# Side-chain chemistry of a minibinder against a putative nickel-responsive regulator

A binder for this site must cover an exposed β-sheet, rich in valine and threonine, while accommodating the charged side chains around it. Burying nonpolar surface is favorable, but burying a polar group without a partner is costly. The target is a putative nickel-responsive regulator from Chromatiaceae, possibly one domain of the protein, and the binder is a 63-residue helical miniprotein. All structures and binding effects described here are computed, not measured.

Target sequence: MSSVEESVREETIRFSVSLPRPLLDELDRRVVKKGYASRSELVRDLIRERIVEETWERGDVEVAGVLTIVYDHHQRELTQHILDIQHRQYIHVVATTHVHMDHHNCLETIIIRGMPVEIERLSLEIGGLRGVRFSELTRASRVQN

Starting binder: EDLLDRFRRILAEYSDISEFEKKQIMRVMRIVARVLKRFRPNESDAEEIADSVLEALIDYFSR

This is the structural model for those sequences.
Amino acid sequence: MSSVEESVREETIRFSVSLPRPLLDELDRRVVKKGYASRSELVRDLIRERIVEETWERGDVEVAGVLTIVYDHHQRELTQHILDIQHRQYIHVVATTHVHMDHHNCLETIIIRGMPVEIERLSLEIGGLRGVRFSELTRASRVQN
Amino acid sequence: EDLLDRFRRILAEYSDISEFEKKQIMRVMRIVARVLKRFRPNESDAEEIADSVLEALIDYFSR
């Protein structure tokens, strides 16, 4: 029912924390360098990032990953190999984007849902193929507030 | 950058995606923007690629 949708708004609770000076300096440096609006925003992101990491480490629930790759599309066997890996039954490819950036480089993003180990295995297989020039897996999950 | 600011403006219009989920999307979009700059696509391709990726991520996180 739609009444639950109103609870998506986060309730903010304030608290205080004491840090050794060098650690506080590192926190403040990252707030500035990474463009966070506040210490609170950075801390929230760090906690949520850790929660996502722990979810991936436990491996007991379905998560999402986005694999970003660059490869030479002239290598037709490589293109077919990437497709074969994506069609494995134990993963669900939610969406892909596939664009020729120039004559020698194709950018592909692959949004994958599955168990963490399956997504990581796919990422390693594709990233290890000869001809893949860039590969980076973004580990994600839907995080409850 | 112009692309990153564009993505943030687009995401700001989606109220059914949490701020943390928007940041997860932005992490991917920063990678995409970095790749596009490094591999030197023309501008029309860069925006088209980026918009396609962003739309797919929005669709996934808005469910």

Each variant is compared with the parent, the best design up to that point. Replacements are always in the binder, and the partners they contact belong to the target.

## 1. Positions 18 and 23

This variant changes S to A at position 18 and K to R at position 23. Loop residue S18 grazes target N145, while K23, in helix 2, lies against Y36 and D45 and forms a salt bridge with E41. Predicted binding is essentially unchanged, and the parent stays. A18 has no steady contact, and R23 pairs with both E41 and D45, so either positive side chain seems to suit this acidic patch.

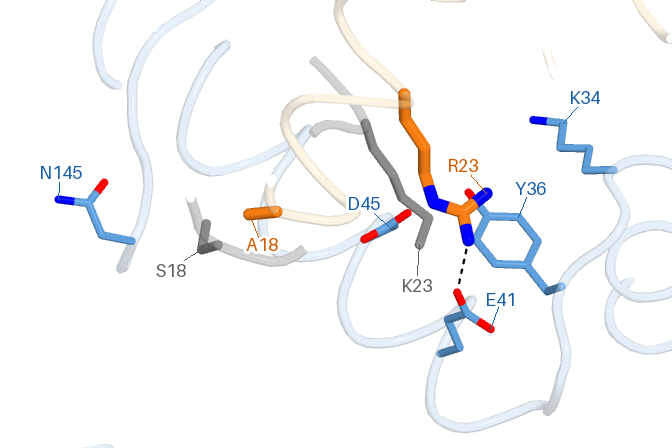
K to R at position 23 and S to A at position 18 near target Y36, E41, D45 and N145, with old side chains gray, new ones orange and target residues blue. Only one of the repeated predictions is pictured each time, with dashes for its possible hydrogen bonds; the text goes by what most predictions agree on, which may be fewer bonds.

## 2. Positions 20, 35 and 63

The replacements are F to Y at position 20, V to L at position 35 and R to S at position 63. In helix 2, F20 touches target R48, E49, V52 and V143, and V35 touches V70, M101 and F134. Loop residue R63 sits near the like-charged R113 and hydrogen-bonds through its backbone to R142. Predicted affinity falls. Y20 loses E49 and V143, L35 loses M101, and S63 disengages; any of these losses could be responsible.

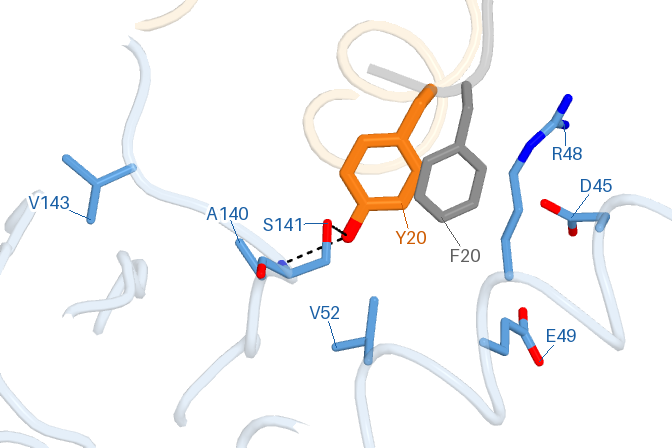
F to Y at position 20 beside target R48, E49, V52 and V143.

## 3. Positions 38, 39 and 41

Here R becomes E at position 38, F becomes Y at position 39 and P becomes F at position 41. R38 skims target F134, F39 rests on V70, M101 and N105, and P41 brushes M101. The variant is predicted to bind more weakly. Y39 keeps its partners and F41 reaches V99 and M101, but E38 makes no steady contact and binder L36 leaves M101. Removing proline may also loosen the loop.

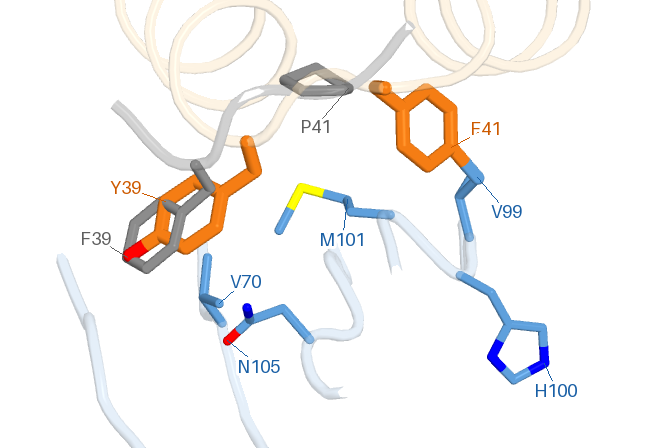
F to Y at position 39 and P to F at position 41 near target V70, V99, M101 and N105.

## 4. Positions 31, 35 and 45

I to P at position 31 accompanies V to M at position 35 and D to E at position 45. I31 lies on target T68, F134 and E136, V35 on V70, M101 and F134, and the binder's D45 is free. Predicted binding is weaker. P31 loses T68, M35 loses M101, and the new E45 stays free. Proline lacks the amide hydrogen that a helix needs, making distortion of helix 2 a plausible cause.

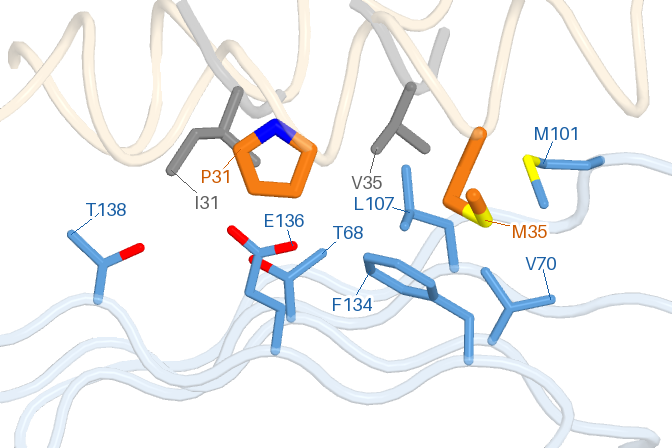
I to P at position 31 and V to M at position 35 near target T68, V70, M101 and F134.

## 5. Positions 39 and 63

This variant pairs F to Y at position 39 with R to Q at position 63. F39 covers target V70, M101 and N105, and R63 bonds to R142 while lying near R113. Predicted affinity holds steady, leaving the parent in place. Y39 keeps the same partners, and Q63 retains the backbone bond without the like charge. The decline in variant 3 therefore probably involves its other replacements.

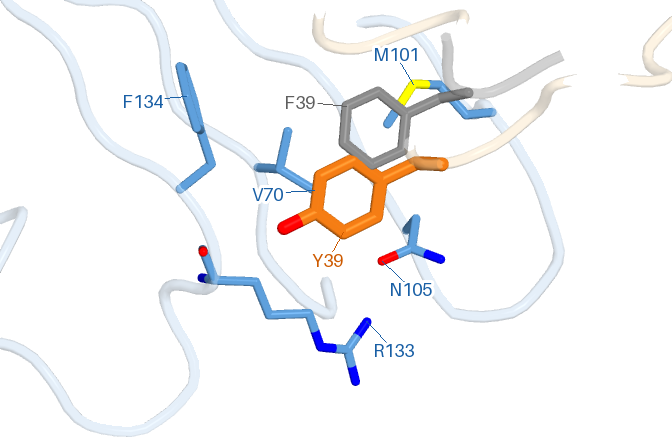
F to Y at position 39 beside target V70, M101 and N105.

## 6. Positions 35 and 63

V changes to Y at position 35 and R to W at position 63. V35 sits among target V70, M101 and F134, and R63 bonds to R142. The predicted result is weaker binding. Y35 keeps those neighbors and binder R40 gains a bond to the H100 backbone, but W63 only skims R113 and R142. The lost bond at 63 or crowding by tyrosine could explain the decline.

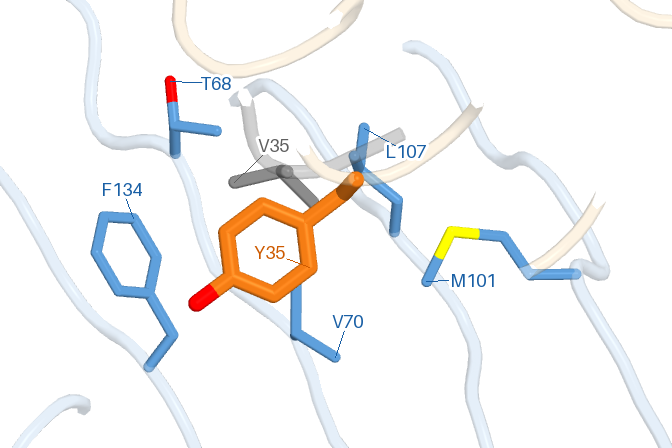
V to Y at position 35 among target V70, M101 and F134.

## 7. Positions 27 and 35

The replacements are R to F at position 27 and V to M at position 35. R27, in helix 2, forms a salt bridge with target E49, and V35 contacts V70, M101 and F134. Predicted binding is about the same, so the parent is retained. The binder shifts, placing F27 against D45 and E49 and M35 against T68, F134 and E136. A new salt bridge from binder R30 to target D45 may offset the one lost.

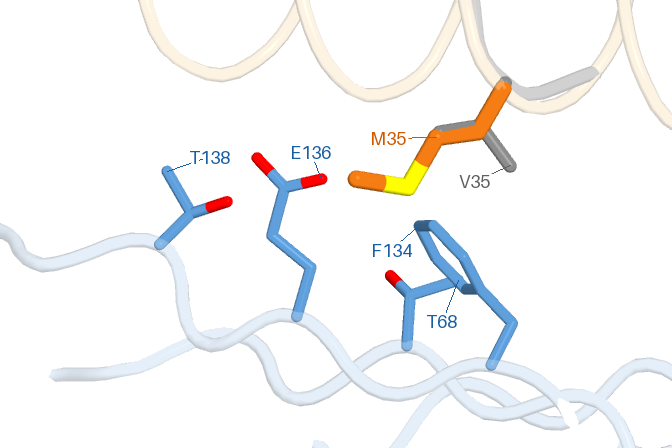
V to M at position 35 near target T68, F134 and E136, with the old binder superposed on the new pose.

## 8. Positions 32, 57 and 60

This variant combines V to I at position 32, L to A at position 57 and Y to F at position 60. V32 grazes target L107 and T109; in helix 3, L57 contacts V66 and I111, and Y60 contacts A64 and V94. It is predicted to bind more tightly and becomes the parent.

I32 now packs against L107. A57 withdraws from the target, while F60 extends to I111, perhaps using the room that leucine vacates. Binder R27 and R38 also bond to the backbones of R139 and R133, respectively. Better nonpolar fit is a reasonable inference, though no replacement can be credited alone.

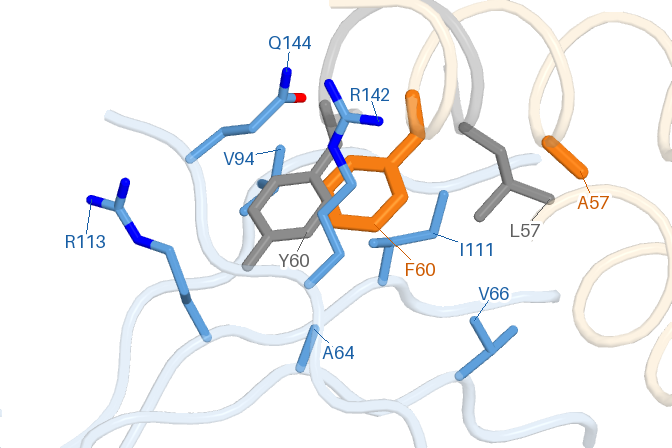
Y to F at position 60 and L to A at position 57 near target A64, V66, V94 and I111.

## 9. Positions 20, 32 and 39

F becomes N at position 20, I becomes N at position 32 and F becomes I at position 39. In the new parent, F20 touches target D45, R48, E49 and V52, I32 touches L107, and F39 touches V70, M101, N105, R133 and F134. Predicted affinity falls sharply. No reliable binding arrangement emerges, possibly because so much nonpolar surface disappears at once.

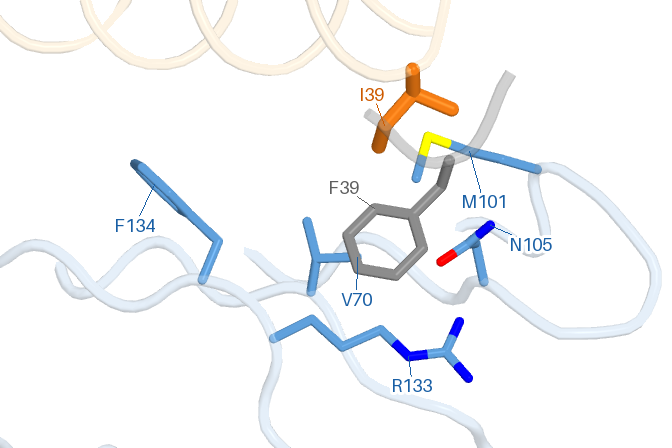
F to I at position 39 with target V70, M101, N105, R133 and F134.

## 10. Positions 53 and 63

V to H at position 53 is combined with R to Q at position 63. V53, in helix 3, touches target T109, and the R63 backbone bonds to R142 and Q144. Predicted binding is stronger, and both replacements pass into the new parent.

H53 spreads over T97, L107, E108 and T109 and hydrogen-bonds to T109, while Q63 has no steady partner. Binder V35 gains L107 and L36 regains M101. A polar ring plausibly suits this threonine-bearing stretch of sheet, although its contribution is not isolated.

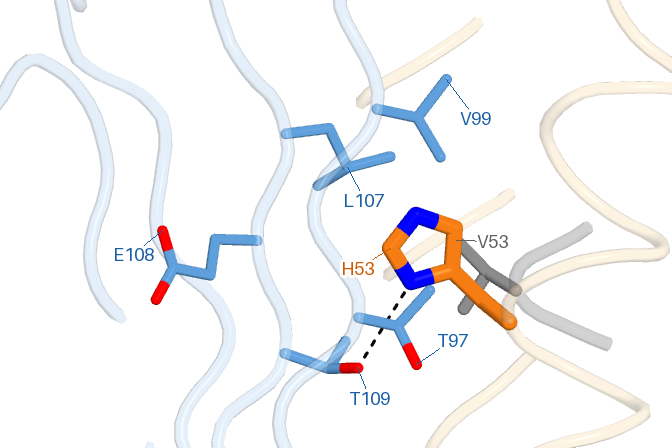
V to H at position 53 over target T97, L107, E108 and T109.

## 11. Positions 39 and 41

The changes are F to Y at position 39 and P to V at position 41. F39 contacts target V70, M101, N105, R133 and F134, whereas P41 is free. Predicted affinity scarcely moves, and the parent stands. Y39 gives up R133 and F134, but V41 reaches M101, which may compensate.

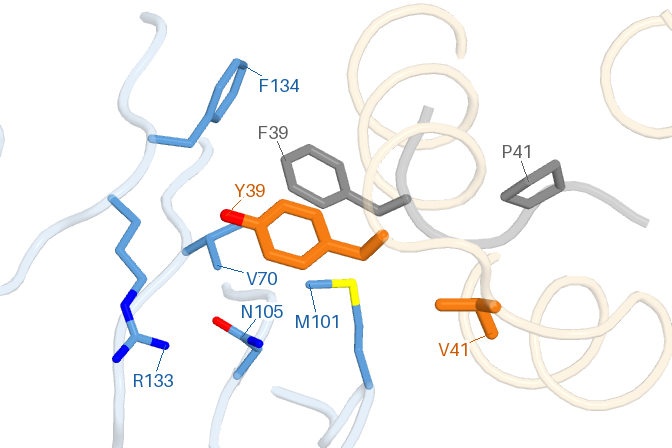
F to Y at position 39 and P to V at position 41 near target V70, M101 and F134.

## 12. Positions 28, 31 and 39

This variant carries V to L at position 28, I to L at position 31 and F to W at position 39. V28 rests on target V66 and T138, I31 on T68, F134 and E136, and F39 on the patch around V70. It is predicted to bind much more weakly. L31 keeps its partners, but L28 loses T138, W39 loses R133, and binder I32 and L36 come away from the sheet. Larger or differently branched side chains may prevent helix 2 from seating closely.

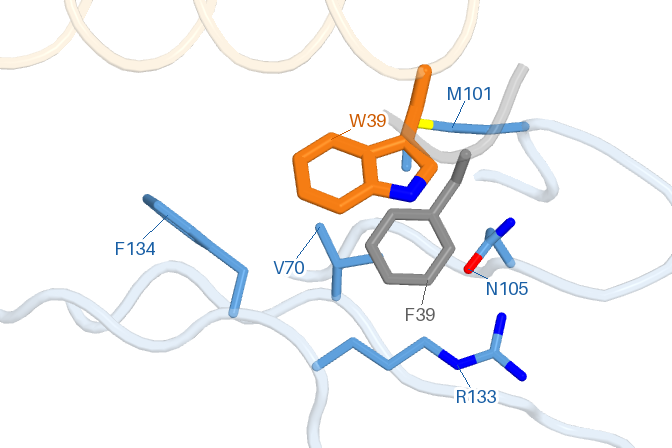
F to W at position 39 beside target V70, M101, R133 and F134.

## 13. Positions 5, 21 and 31

D changes to A at position 5, E to H at position 21 and I to V at position 31. Only I31 has steady partners, target T68, F134 and E136. Predicted binding is comparable to that of the parent, which is kept. A5 remains free, H21 bonds to the R142 backbone, and V31 preserves the isoleucine's contacts, suggesting that a smaller β-branched residue suffices.

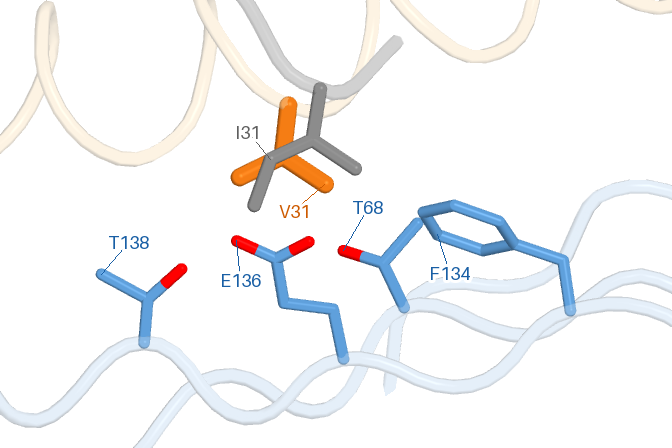
I to V at position 31 against target T68, F134 and E136.

## 14. Positions 24 and 40

The replacements are Q to N at position 24 and R to G at position 40. Q24, in helix 2, lies on target A140 and hydrogen-bonds to the S141 backbone; loop residue R40 has no steady contact. Predicted affinity drops steeply. N24 loses both partners, G40 just brushes M101, and binder R27 leaves T138 and R139. Asparagine, one methylene shorter, probably cannot reach the backbone, though glycine may also destabilize the loop.

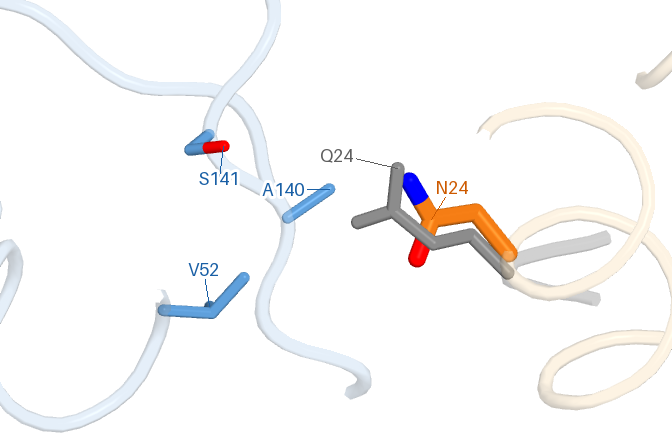
Q to N at position 24 near target A140 and S141.

## 15. Positions 16, 31 and 53

Here D becomes R at position 16, I becomes V at position 31 and H reverts to V at position 53. D16 is free, I31 touches target T68, F134 and E136, and H53 bonds to T109 and covers its neighbors. No clear change in affinity is predicted, so the parent continues. R16 is free, V31 keeps its partners, and V53 touches only T109. The contacts do not explain this tolerance, which cautions against crediting histidine alone for variant 10.

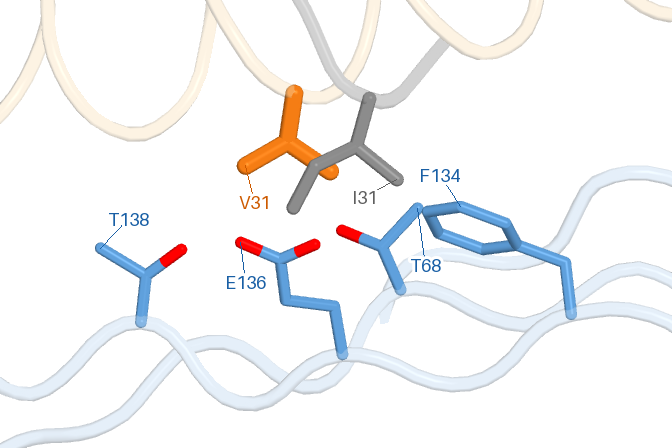
I to V at position 31 beside target T68, F134 and E136.

## 16. Positions 24, 31 and 39

Q to I at position 24 joins I to V at position 31 and F to Y at position 39. Q24 engages target A140 and S141, while I31 and F39 flank F134. The variant is predicted to bind more weakly. I24 keeps A140 but cannot bond to S141, V31 retains its contacts, and Y39 loses R133 and F134. Since V31 and Y39 are each tolerated in other variants, the missing hydrogen bond is the likeliest cause.

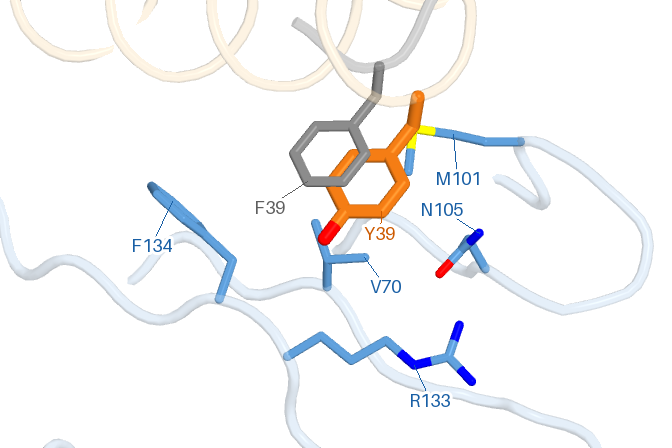
F to Y at position 39 near target V70, M101, R133 and F134.

## 17. Positions 20, 31 and 32

This variant changes F to M at position 20, I to E at position 31 and I to F at position 32. F20 contacts target R48 and V52, I31 contacts T68, F134 and E136, and I32 contacts L107. Predicted binding is far weaker, and the binder's placement is too uncertain to assign contacts. A carboxylate beside E136 could be repelled, and F32 could be too bulky.

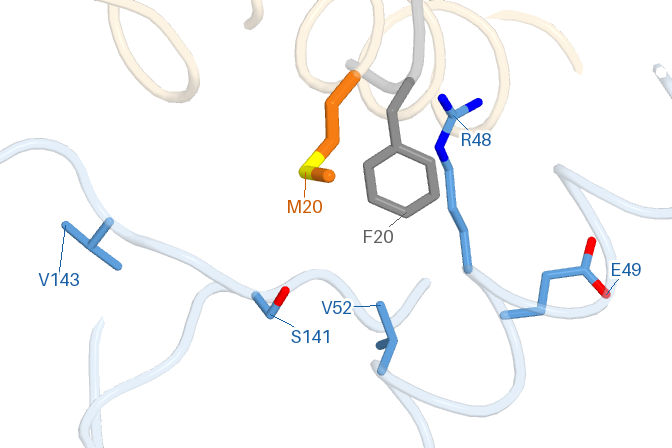
F to M at position 20 with target R48, E49 and V52.

## 18. Positions 32 and 35

I becomes M at position 32 and V becomes A at position 35. Both original residues touch target L107, and V35 also touches V70, M101 and F134. A large fall in affinity is predicted. M32 keeps L107, but A35 retains only F134, and binder F39 and I49 lose M101. Alanine probably leaves this nonpolar patch underfilled, although methionine may contribute.

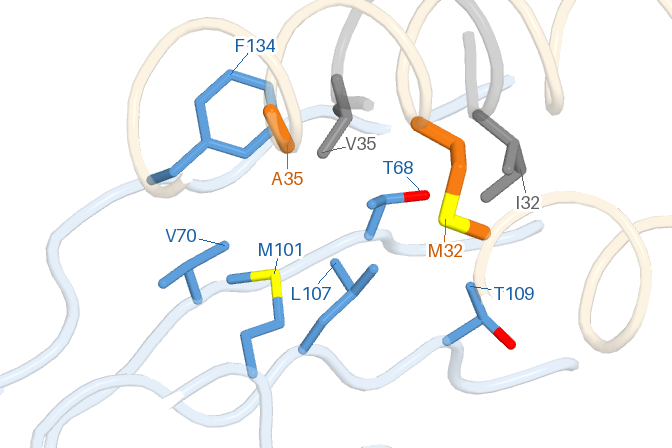
V to A at position 35 and I to M at position 32 near target V70, M101, L107 and F134.

## 19. Positions 23, 31 and 60

The replacements are K to D at position 23, I to T at position 31 and F to W at position 60. K23 pairs with target E41 and D45, I31 lies on T68, F134 and E136, and F60 covers A64, V94 and I111. Predicted affinity is much the same, and the parent is retained. D23 finds R44 and R48 instead, so either charge appears to have partners here. T31 and W60 preserve the old contacts, and T31 adds a hydrogen bond to E136, while binder H53 loses its bond to T109.

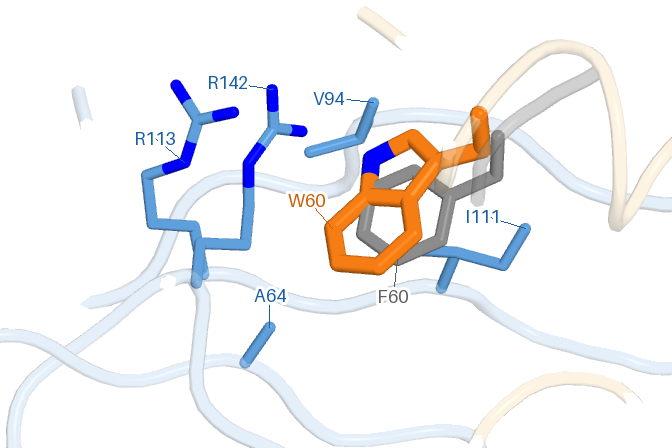
F to W at position 60 against target A64, V94 and I111.

## What the predictions favor

The best design is variant 10, which carries I32, H53, A57, F60 and Q63 and is predicted to bind far more tightly than the starting binder, with a confidently modelled interface.

Its sequence: EDLLDRFRRILAEYSDISEFEKKQIMRVMRIIARVLKRFRPNESDAEEIADSHLEAAIDFFSQ

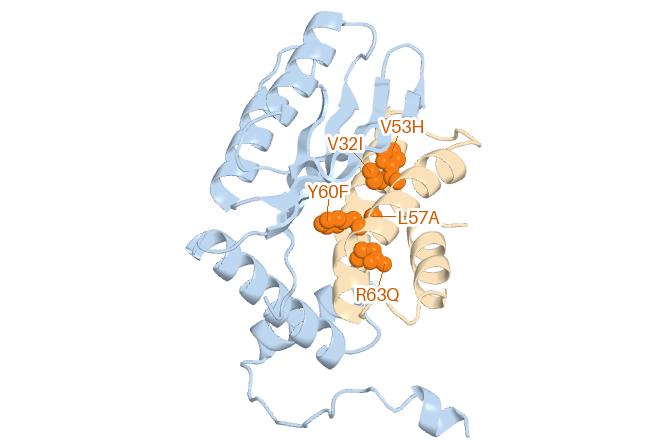
The whole final complex, with the target pale blue, the binder pale orange and side chains that differ from the start as orange spheres.

Because replacements come in groups, preferences at single positions remain inferences. The predictions favor a closely seated helix 2, with compact, β-branched residues at binder positions 28, 31, 32 and 35 facing target V66, T68, L107 and V70. Position 31 accepts isoleucine, valine or threonine. Aromatic rings suit the ends of this row: phenylalanine at 20 against target R48 and V52, and phenylalanine or tyrosine at 39 against V70 and M101. Glutamine at 24 appears to have the length and polarity needed to reach the S141 backbone.

On helix 3, the predictions favor phenylalanine at 60, with tryptophan tolerated, beside a small residue at 57. Histidine at 53 fits target T109 but is not indispensable, and position 23 tolerates either charge. The choices to avoid are those that accompany weaker predicted binding: proline or glutamate at 31, asparagine or phenylalanine at 32, alanine or tyrosine at 35, tryptophan or isoleucine at 39, and loss of the hydrogen bond at 24.